# Mutating a minibinder against DinB

The target is damage-inducible protein DinB.

Target sequence: MRTARRLLLFTLTGTRKLHTWTYSSLSLVLDHLSTIPEEEYVRALPGFGLPTLRAQVIHIFNCEAFWIHTLQAARFKDEDAANWPTISDARLLQSRVGANTLAYLSGLTDEQLNTDTTLHFPDGDTAIRTPALILHHVLTHAFHHKGQIVSMCRTLGYPAPDTDLNQFE

Starting binder sequence: DDEDEETVEEIQEMVENDEDATVHSETYIENDDDDITKIIYVFTDDDGDEYTAVFAYDEDGKLLRVVLFDDDLEEVFEFKAN

Modelled complex:
């Protein structure tokens, strides 16, 4: 058992699976949003820091891209939601960001996934984090904003269907 | 191997030269030294199938890796140069 000294906290297989389930859930959200009137996608609602459905959707993918670029030591620039006006645009962003994340993960070993790395932020700050923590942060952050999207859909009169992960294999 | 390299060349012809494909998105990822380290293409082939290709490069512009995903983000092809 010396080669499995502490049992790895997370695995690449498990992390990819959670990413796949999360993306399946987000795809159901985008499917729902594609059925509502286009003006509702960009309507501002009070009580949200990101006040439109479009802002919420684009923010989910900007957050993932930011953290994955940071893990890659790559430069990052937020996508401006105004440049991605439609649900079809959001699906392109989803494909690009998701592929970058999955390609990053496939270049790691399970050990690397659970090993501290130094992150460098644009303001010059640094932090020491594992890739596993960053991936779980990204995915739970997506669910935080998915919850706001579901609430906004209900407020607009277009309640979302079930998007919980327990429906996926 | 030679078959994987031929597949990479076919993907390159599709996304770089619009040969038998329509490119919907082309994204460049740079490091802090302005080297392009990844290019990501979202495209549809002539059969109507959508893919996302990720090309990764070293700081000298040498292709290190290509990963191809289908529209469900399942990996359908991978090439590693190293």
């Amino acid at each position: 058992m010396r080669t499995a000294r502490r049992l790895l906290l997370f695995t690449l297989t498990g992390t990819r699976k959670l990413h796949t389930w999360t993306y399946s859930s987000l795809s159901l959200v985008l499917d729902h949003l594609s059925t509502i009137p286009e003006e509702e996608y960009v309507r501002a609602l009070p009580g949200f820091g990101l006040p439109t459905l479009r802002a919420q959707v684009i923010h989910i993918f900007n957050c993932e891209a930011f953290w994955i670029h940071t893990l890659q030591a790559a430069r990052f620039k937020d996508e401006d939601a105004a440049n991605w006006p439609t649900i079809s645009d959001a699906r392109l962003l989803q494909s690009r960001v998701g592929a970058n994340t999955l390609a990053y993960l496939s270049g790691l070993t399970d050990e690397q996934l659970n090993t501290d790395t130094t992150l460098h932020f644009p303001d010059g700050d640094t932090a020491i984090r594992t890739p596993a923590l960053i991936l779980h942060h990204v995915l739970t952050h997506a669910f935080h904003h998915k919850g706001q999207i579901v609430s906004m859909c209900r407020t607009l009169g277009y309640p979302a269907p079930d998007t919980d992960l327990n429906q996926f294999e | 191997d030679d078959e994987d390299e031929e597949t990479v060349e076919e993907i390159q012809e599709m996304v770089e030269n619009d040969e038998d494909a329509t490119v919907h998105s082309e994204t460049y990822i740079e490091n802090d030294d302005d080297d392009i380290t990844k290019i990501i293409y979202v495209f549809t082939d002539d059969d109507g199938d959508e893919y996302t290709a990720v090309f990764a490069y070293d700081e000298d512009g040498k292709l290190l890796r290509v990963v191809l995903f289908d529209d469900d983000l399942e990996e359908v092809f991978e090439f590693k140069a190293n």

The structures and outcomes described here were computed rather than measured, and real binding may differ.

## Step 1: V42->Y

The binder bearing V42->Y was predicted to engage the target much less tightly than the starting design. In the binder's second strand, V42 had rested against the target's helical residues L92 and S95. Tyrosine gave no reliable model of the complex, possibly because its ring was too large for that space.

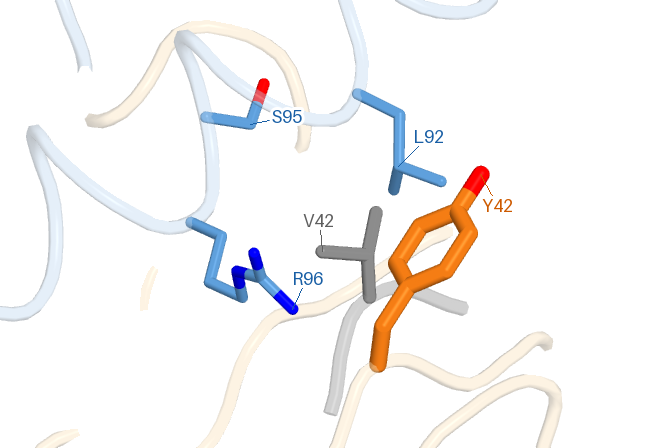
V42->Y near target L92, S95 and R96, with the old side chain gray, the new one orange and target residues blue. Here and below, any dashes link polar atoms that lie close in one sampled model; the text counts only contacts that most of the models share.

## Step 2: I29->L

For the I29->L variant, expected binding was on par with the starting design's. Leucine, in the first strand, packed against target H69 as its isomer isoleucine had. Binder K38 lost its hydrogen bond to target N100 at no evident cost. I29 was retained.

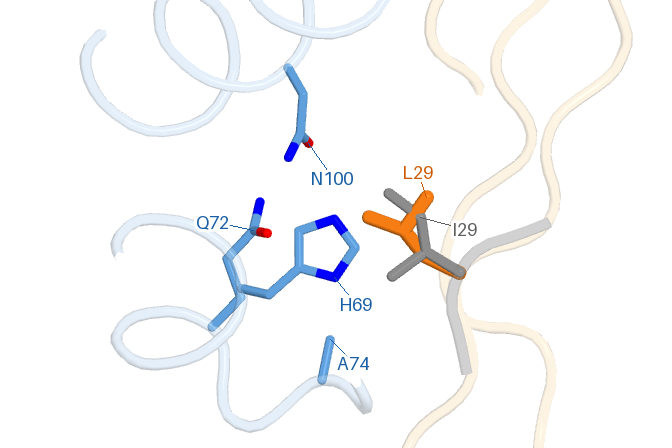
I29->L with target H69, Q72, A74 and N100.

## Step 3: I29->R

When I29->R was introduced, the predicted complex was weaker than the starting one. Isoleucine had leaned on target H69, whereas arginine could not be modelled in a dependable bound position. A long, positive side chain may fit poorly here, with target R75 nearby.

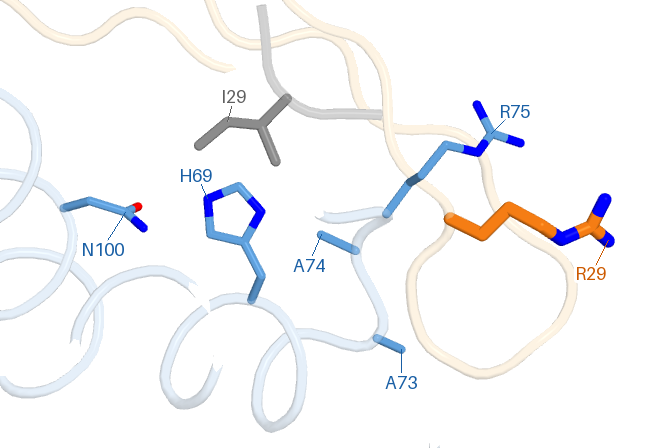
I29->R laid onto the earlier design's pose, with target H69, A74 and R75.

## Step 4: N31->H

With N31->H, the modelled association seemed to hold. This loop asparagine had only grazed target A73, A74 and R75, while histidine packed against target Q72. Binder D32 and D33 gained contacts with target A73, but binder E30 lost its backbone hydrogen bond to target R75, D34 its salt bridge to R75, and K38 its bond to target N100. Gains and losses may have cancelled, and N31 stayed.

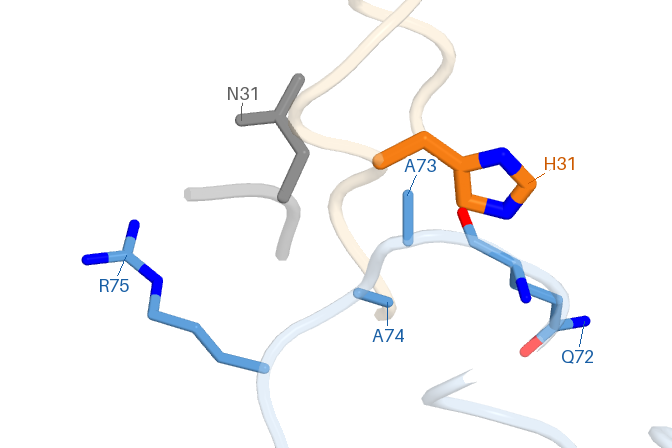
N31->H with target Q72, A73, A74 and R75.

## Step 5: I40->R

Relative to the starting design, I40->R made the predicted interaction much weaker. From the second strand, I40 had packed against target R96 and N100; arginine left the binding arrangement uncertain. It probably crowded the helix and brought positive charge too near R96.

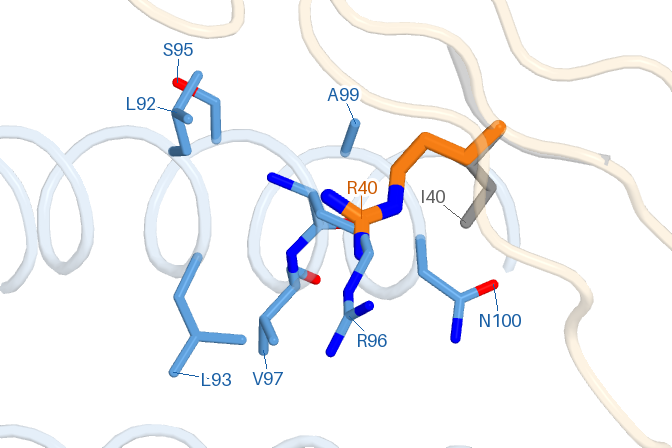
I40->R laid onto the earlier design's pose, with target R96, A99 and N100.

## Step 6: I29->T

The binder bearing I29->T was predicted to engage the target more tightly than the starting design. Where isoleucine had packed against target H69, threonine only brushed H69, A74 and R75, and binder K38 gained a hydrogen bond to target Q72. Threonine keeps the branched shape that suits a strand, and its smaller, polar side chain may have let its neighbors settle better. This became the best design so far.

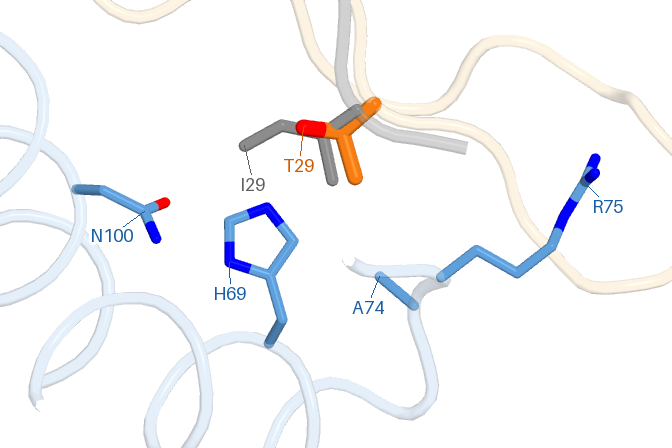
I29->T with target H69, A74 and R75.

## Step 7: D34->E

For the D34->E variant, expected binding was far weaker than that of the best design so far. D34, in a binder loop, had formed a salt bridge with target R75. Glutamate kept the charge but yielded no trustworthy complex, suggesting that aspartate's shorter reach or its effect on loop shape mattered.

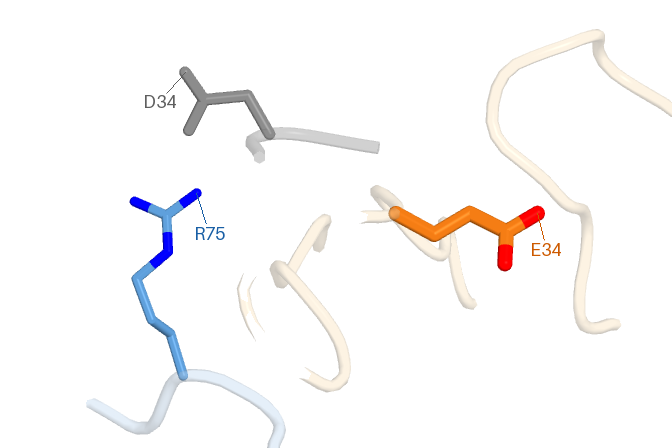
D34->E laid onto the earlier design's pose, with target R75.

## Step 8: F69->A

When F69->A was introduced, the predicted complex was much weaker than the best so far. The binder's F69, in the fourth strand, had covered target A99, L102 and A103. With alanine, the model could not place the binder reliably, likely because a methyl group cannot cover that nonpolar helix surface.

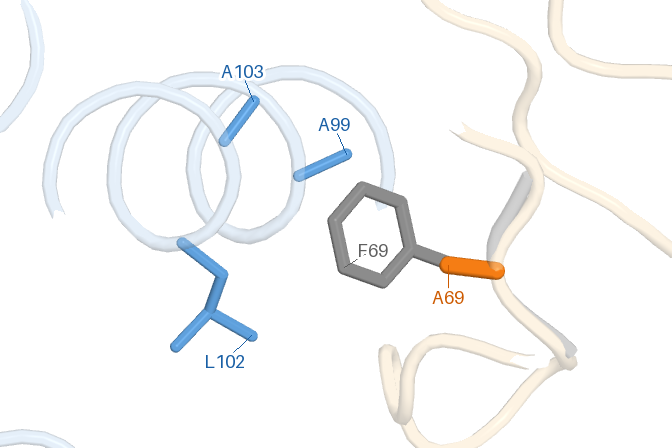
F69->A laid onto the earlier design's pose, with target A99, L102 and A103.

## Step 9: L73->F

With L73->F, the modelled association seemed level with the best so far. The binder's loop leucine had touched target Y23, G98, A99 and L102. Phenylalanine traded A99 for Q94 and S95 and kept the rest. The site apparently accommodated either hydrophobic shape, and L73 stayed.

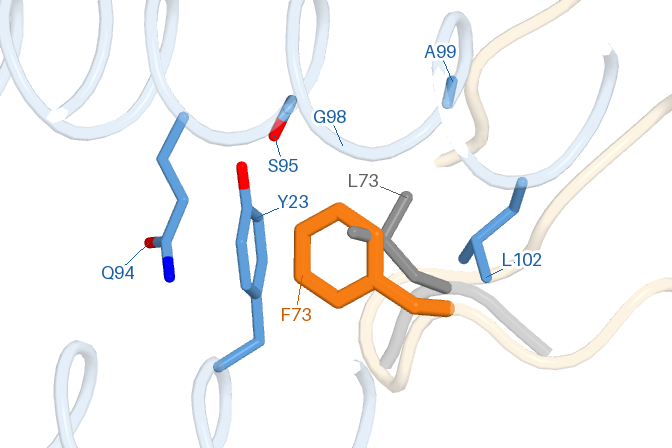
L73->F with target Y23, Q94, S95, G98, A99 and L102.

## Step 10: S25->D

Relative to the best design so far, S25->D made the predicted interaction much stronger. Serine, in the first strand, had made no consistent target contact. Aspartate packed against target L92 and formed a salt bridge with target R96, the likeliest source of the gain. Binder T29 also settled against target H69, while binder T27 lost its hydrogen bond to R96 and binder R65 its packing on target S106. D25 was carried forward alongside T29.

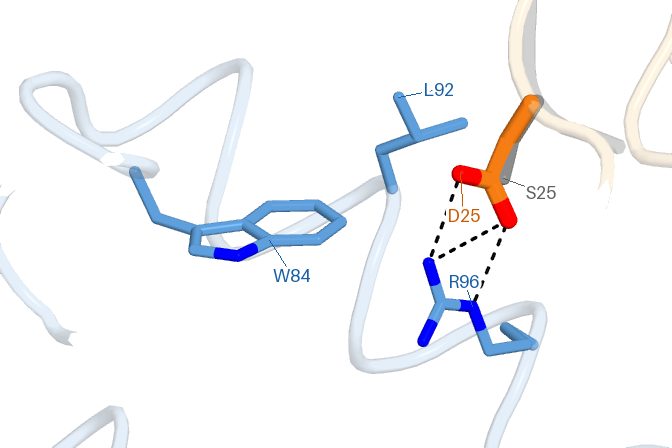
S25->D with target W84, L92 and R96.

## Step 11: D32->L

The binder bearing D32->L was predicted to engage the target far less tightly than the best design so far. This loop aspartate had lain only lightly against target R75, and leucine made no lasting contact. The whole binder shifted: its H24 moved from target L92 to R96, its E26 hydrogen-bonded to target H69, and its D25 and T27 lost their contacts with R96. The faint original contact does not explain this, though loop shape or charge might.

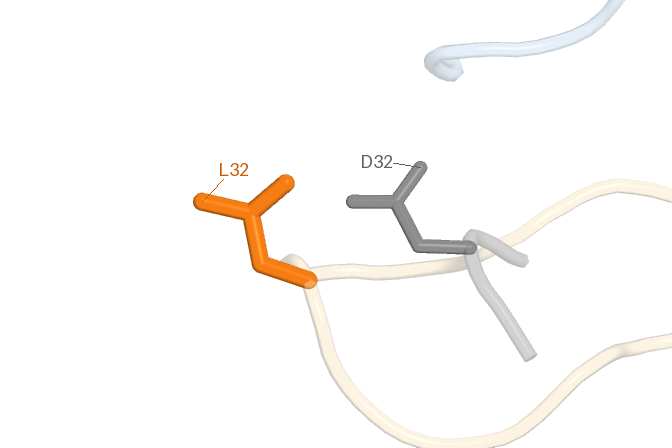
D32->L, with the old binder laid onto the new pose and no target residue close enough to draw.

## Step 12: E30->Y

For the E30->Y variant, expected binding matched the best so far. In the first strand, E30 had held target R75 through a backbone-to-backbone hydrogen bond and a salt bridge. Tyrosine kept the backbone bond and packed against the arginine, which perhaps made up for the lost charge pairing. E30 was retained.

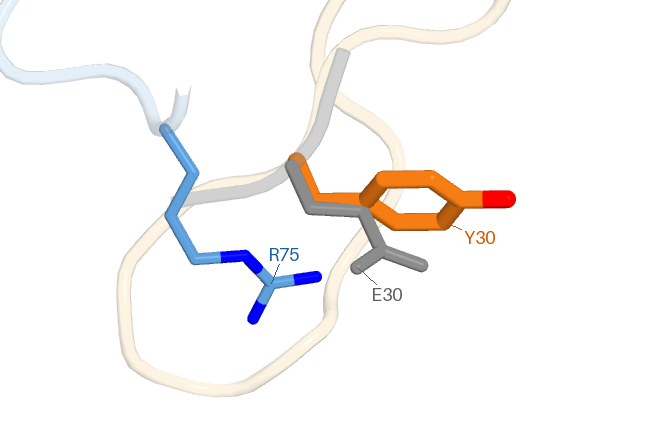
E30->Y with target R75.

## Step 13: F69->I

When F69->I was introduced, the predicted complex was far weaker than the best so far. The ring's packing against target A99, L102 and A103 gave way to an unresolved binding arrangement. Taken with the alanine result, this suggested that the site needs phenylalanine's broad, flat shape as well as its nonpolar character.

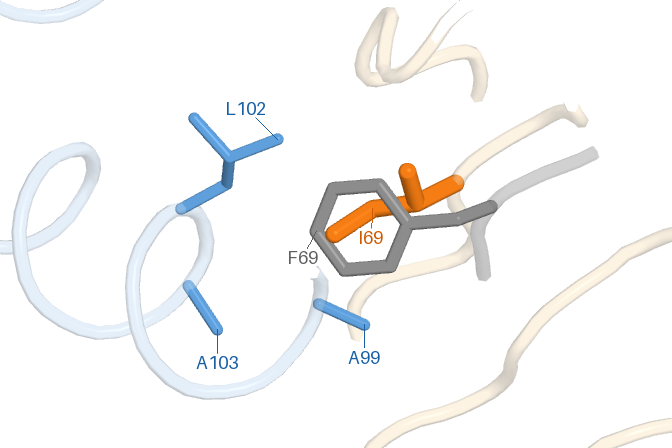
F69->I with target A99, L102 and A103.

## Step 14: D32->E

With D32->E, the modelled association seemed to stay level with the best so far. Aspartate had skimmed target R75, whereas glutamate made a backbone-mediated hydrogen bond to it, and binder R65 regained its packing on target S106. The contrast with leucine suggested that this loop position prefers an acidic, or at least polar, residue. D32 stayed.

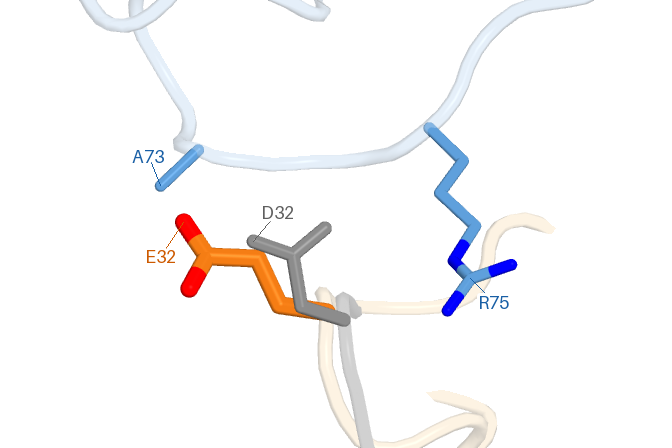
D32->E with target A73 and R75.

## Step 15: I40->R

Relative to the best design so far, I40->R again made the predicted interaction much weaker, now with T29 and D25 present. Isoleucine's packing against target R96 and N100 was replaced by no convincing bound arrangement. Even the acidic D25 partner for R96 evidently could not compensate for arginine here.

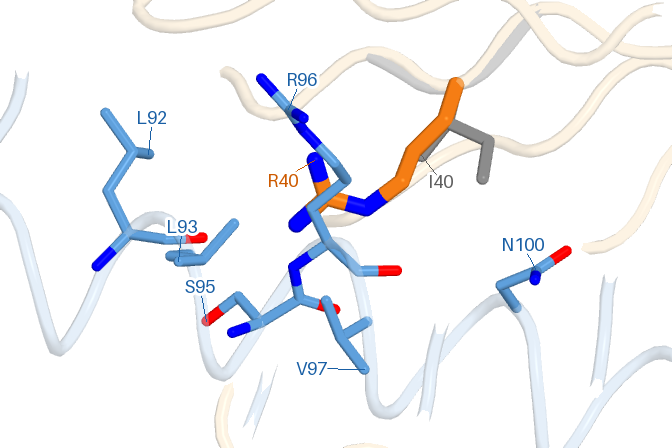
I40->R laid onto the earlier design's pose, with target S95, R96 and N100.

## Step 16: E30->R

The binder bearing E30->R was predicted to engage the target less tightly than the best design so far. The backbone bond to target R75 survived, but the salt bridge became a close approach of like charges, and binder N31 lost its backbone hydrogen bond to R75. Since neutral tyrosine had been tolerated, repulsion was the more likely cause than loss of the acid.

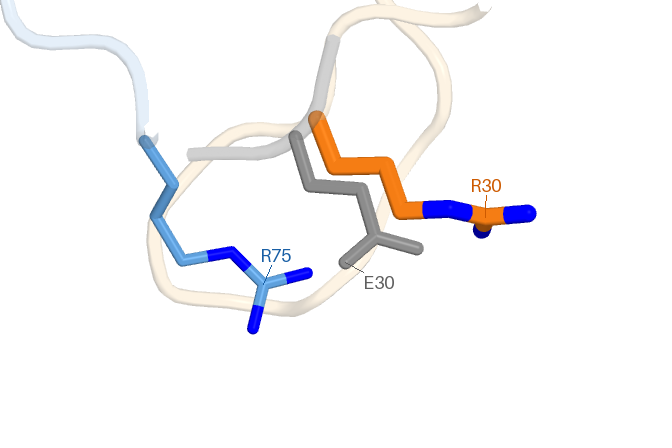
E30->R with target R75.

## The resulting design

The best design overall carried I29->T and S25->D. It was predicted to bind much more strongly than the start, with a confidently modelled interface in which binder T29 both packed against and hydrogen-bonded to target H69.

Final binder sequence: DDEDEETVEEIQEMVENDEDATVHDETYTENDDDDITKIIYVFTDDDGDEYTAVFAYDEDGKLLRVVLFDDDLEEVFEFKAN

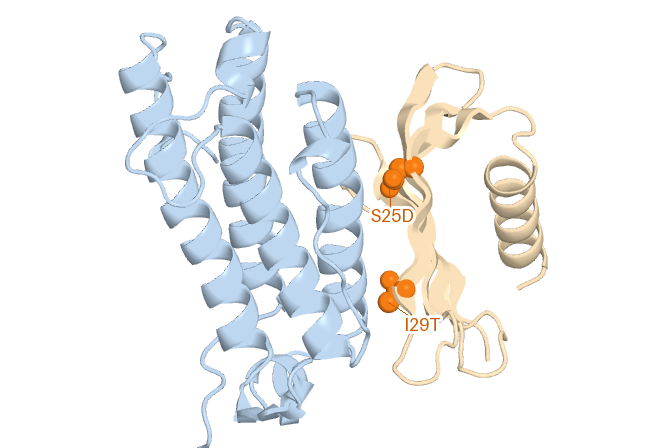
The final complex, with the target pale blue, the binder pale orange and the side chains changed from the start as orange spheres.

## What this target wants from a binder

The predictions favored a sheet laying nonpolar side chains along the target helix from L92 to A103: compact, branched residues at binder positions 40 and 42, phenylalanine at 69, and leucine or phenylalanine at 73. Binder H24, T27, T52, V54, K38 and R65 also made contacts but were not varied.

Around that core, they favored aspartate at binder position 25 to pair with target R96, and threonine at 29 beside target H69. Near target R75, they favored aspartate specifically at binder position 34, either acid at 32, and glutamate or tyrosine at 30.

They disfavored arginine at binder positions 29, 30 and 40, all near target arginines, along with tyrosine at 42, leucine at 32, glutamate at 34, and alanine or isoleucine in place of the ring at 69.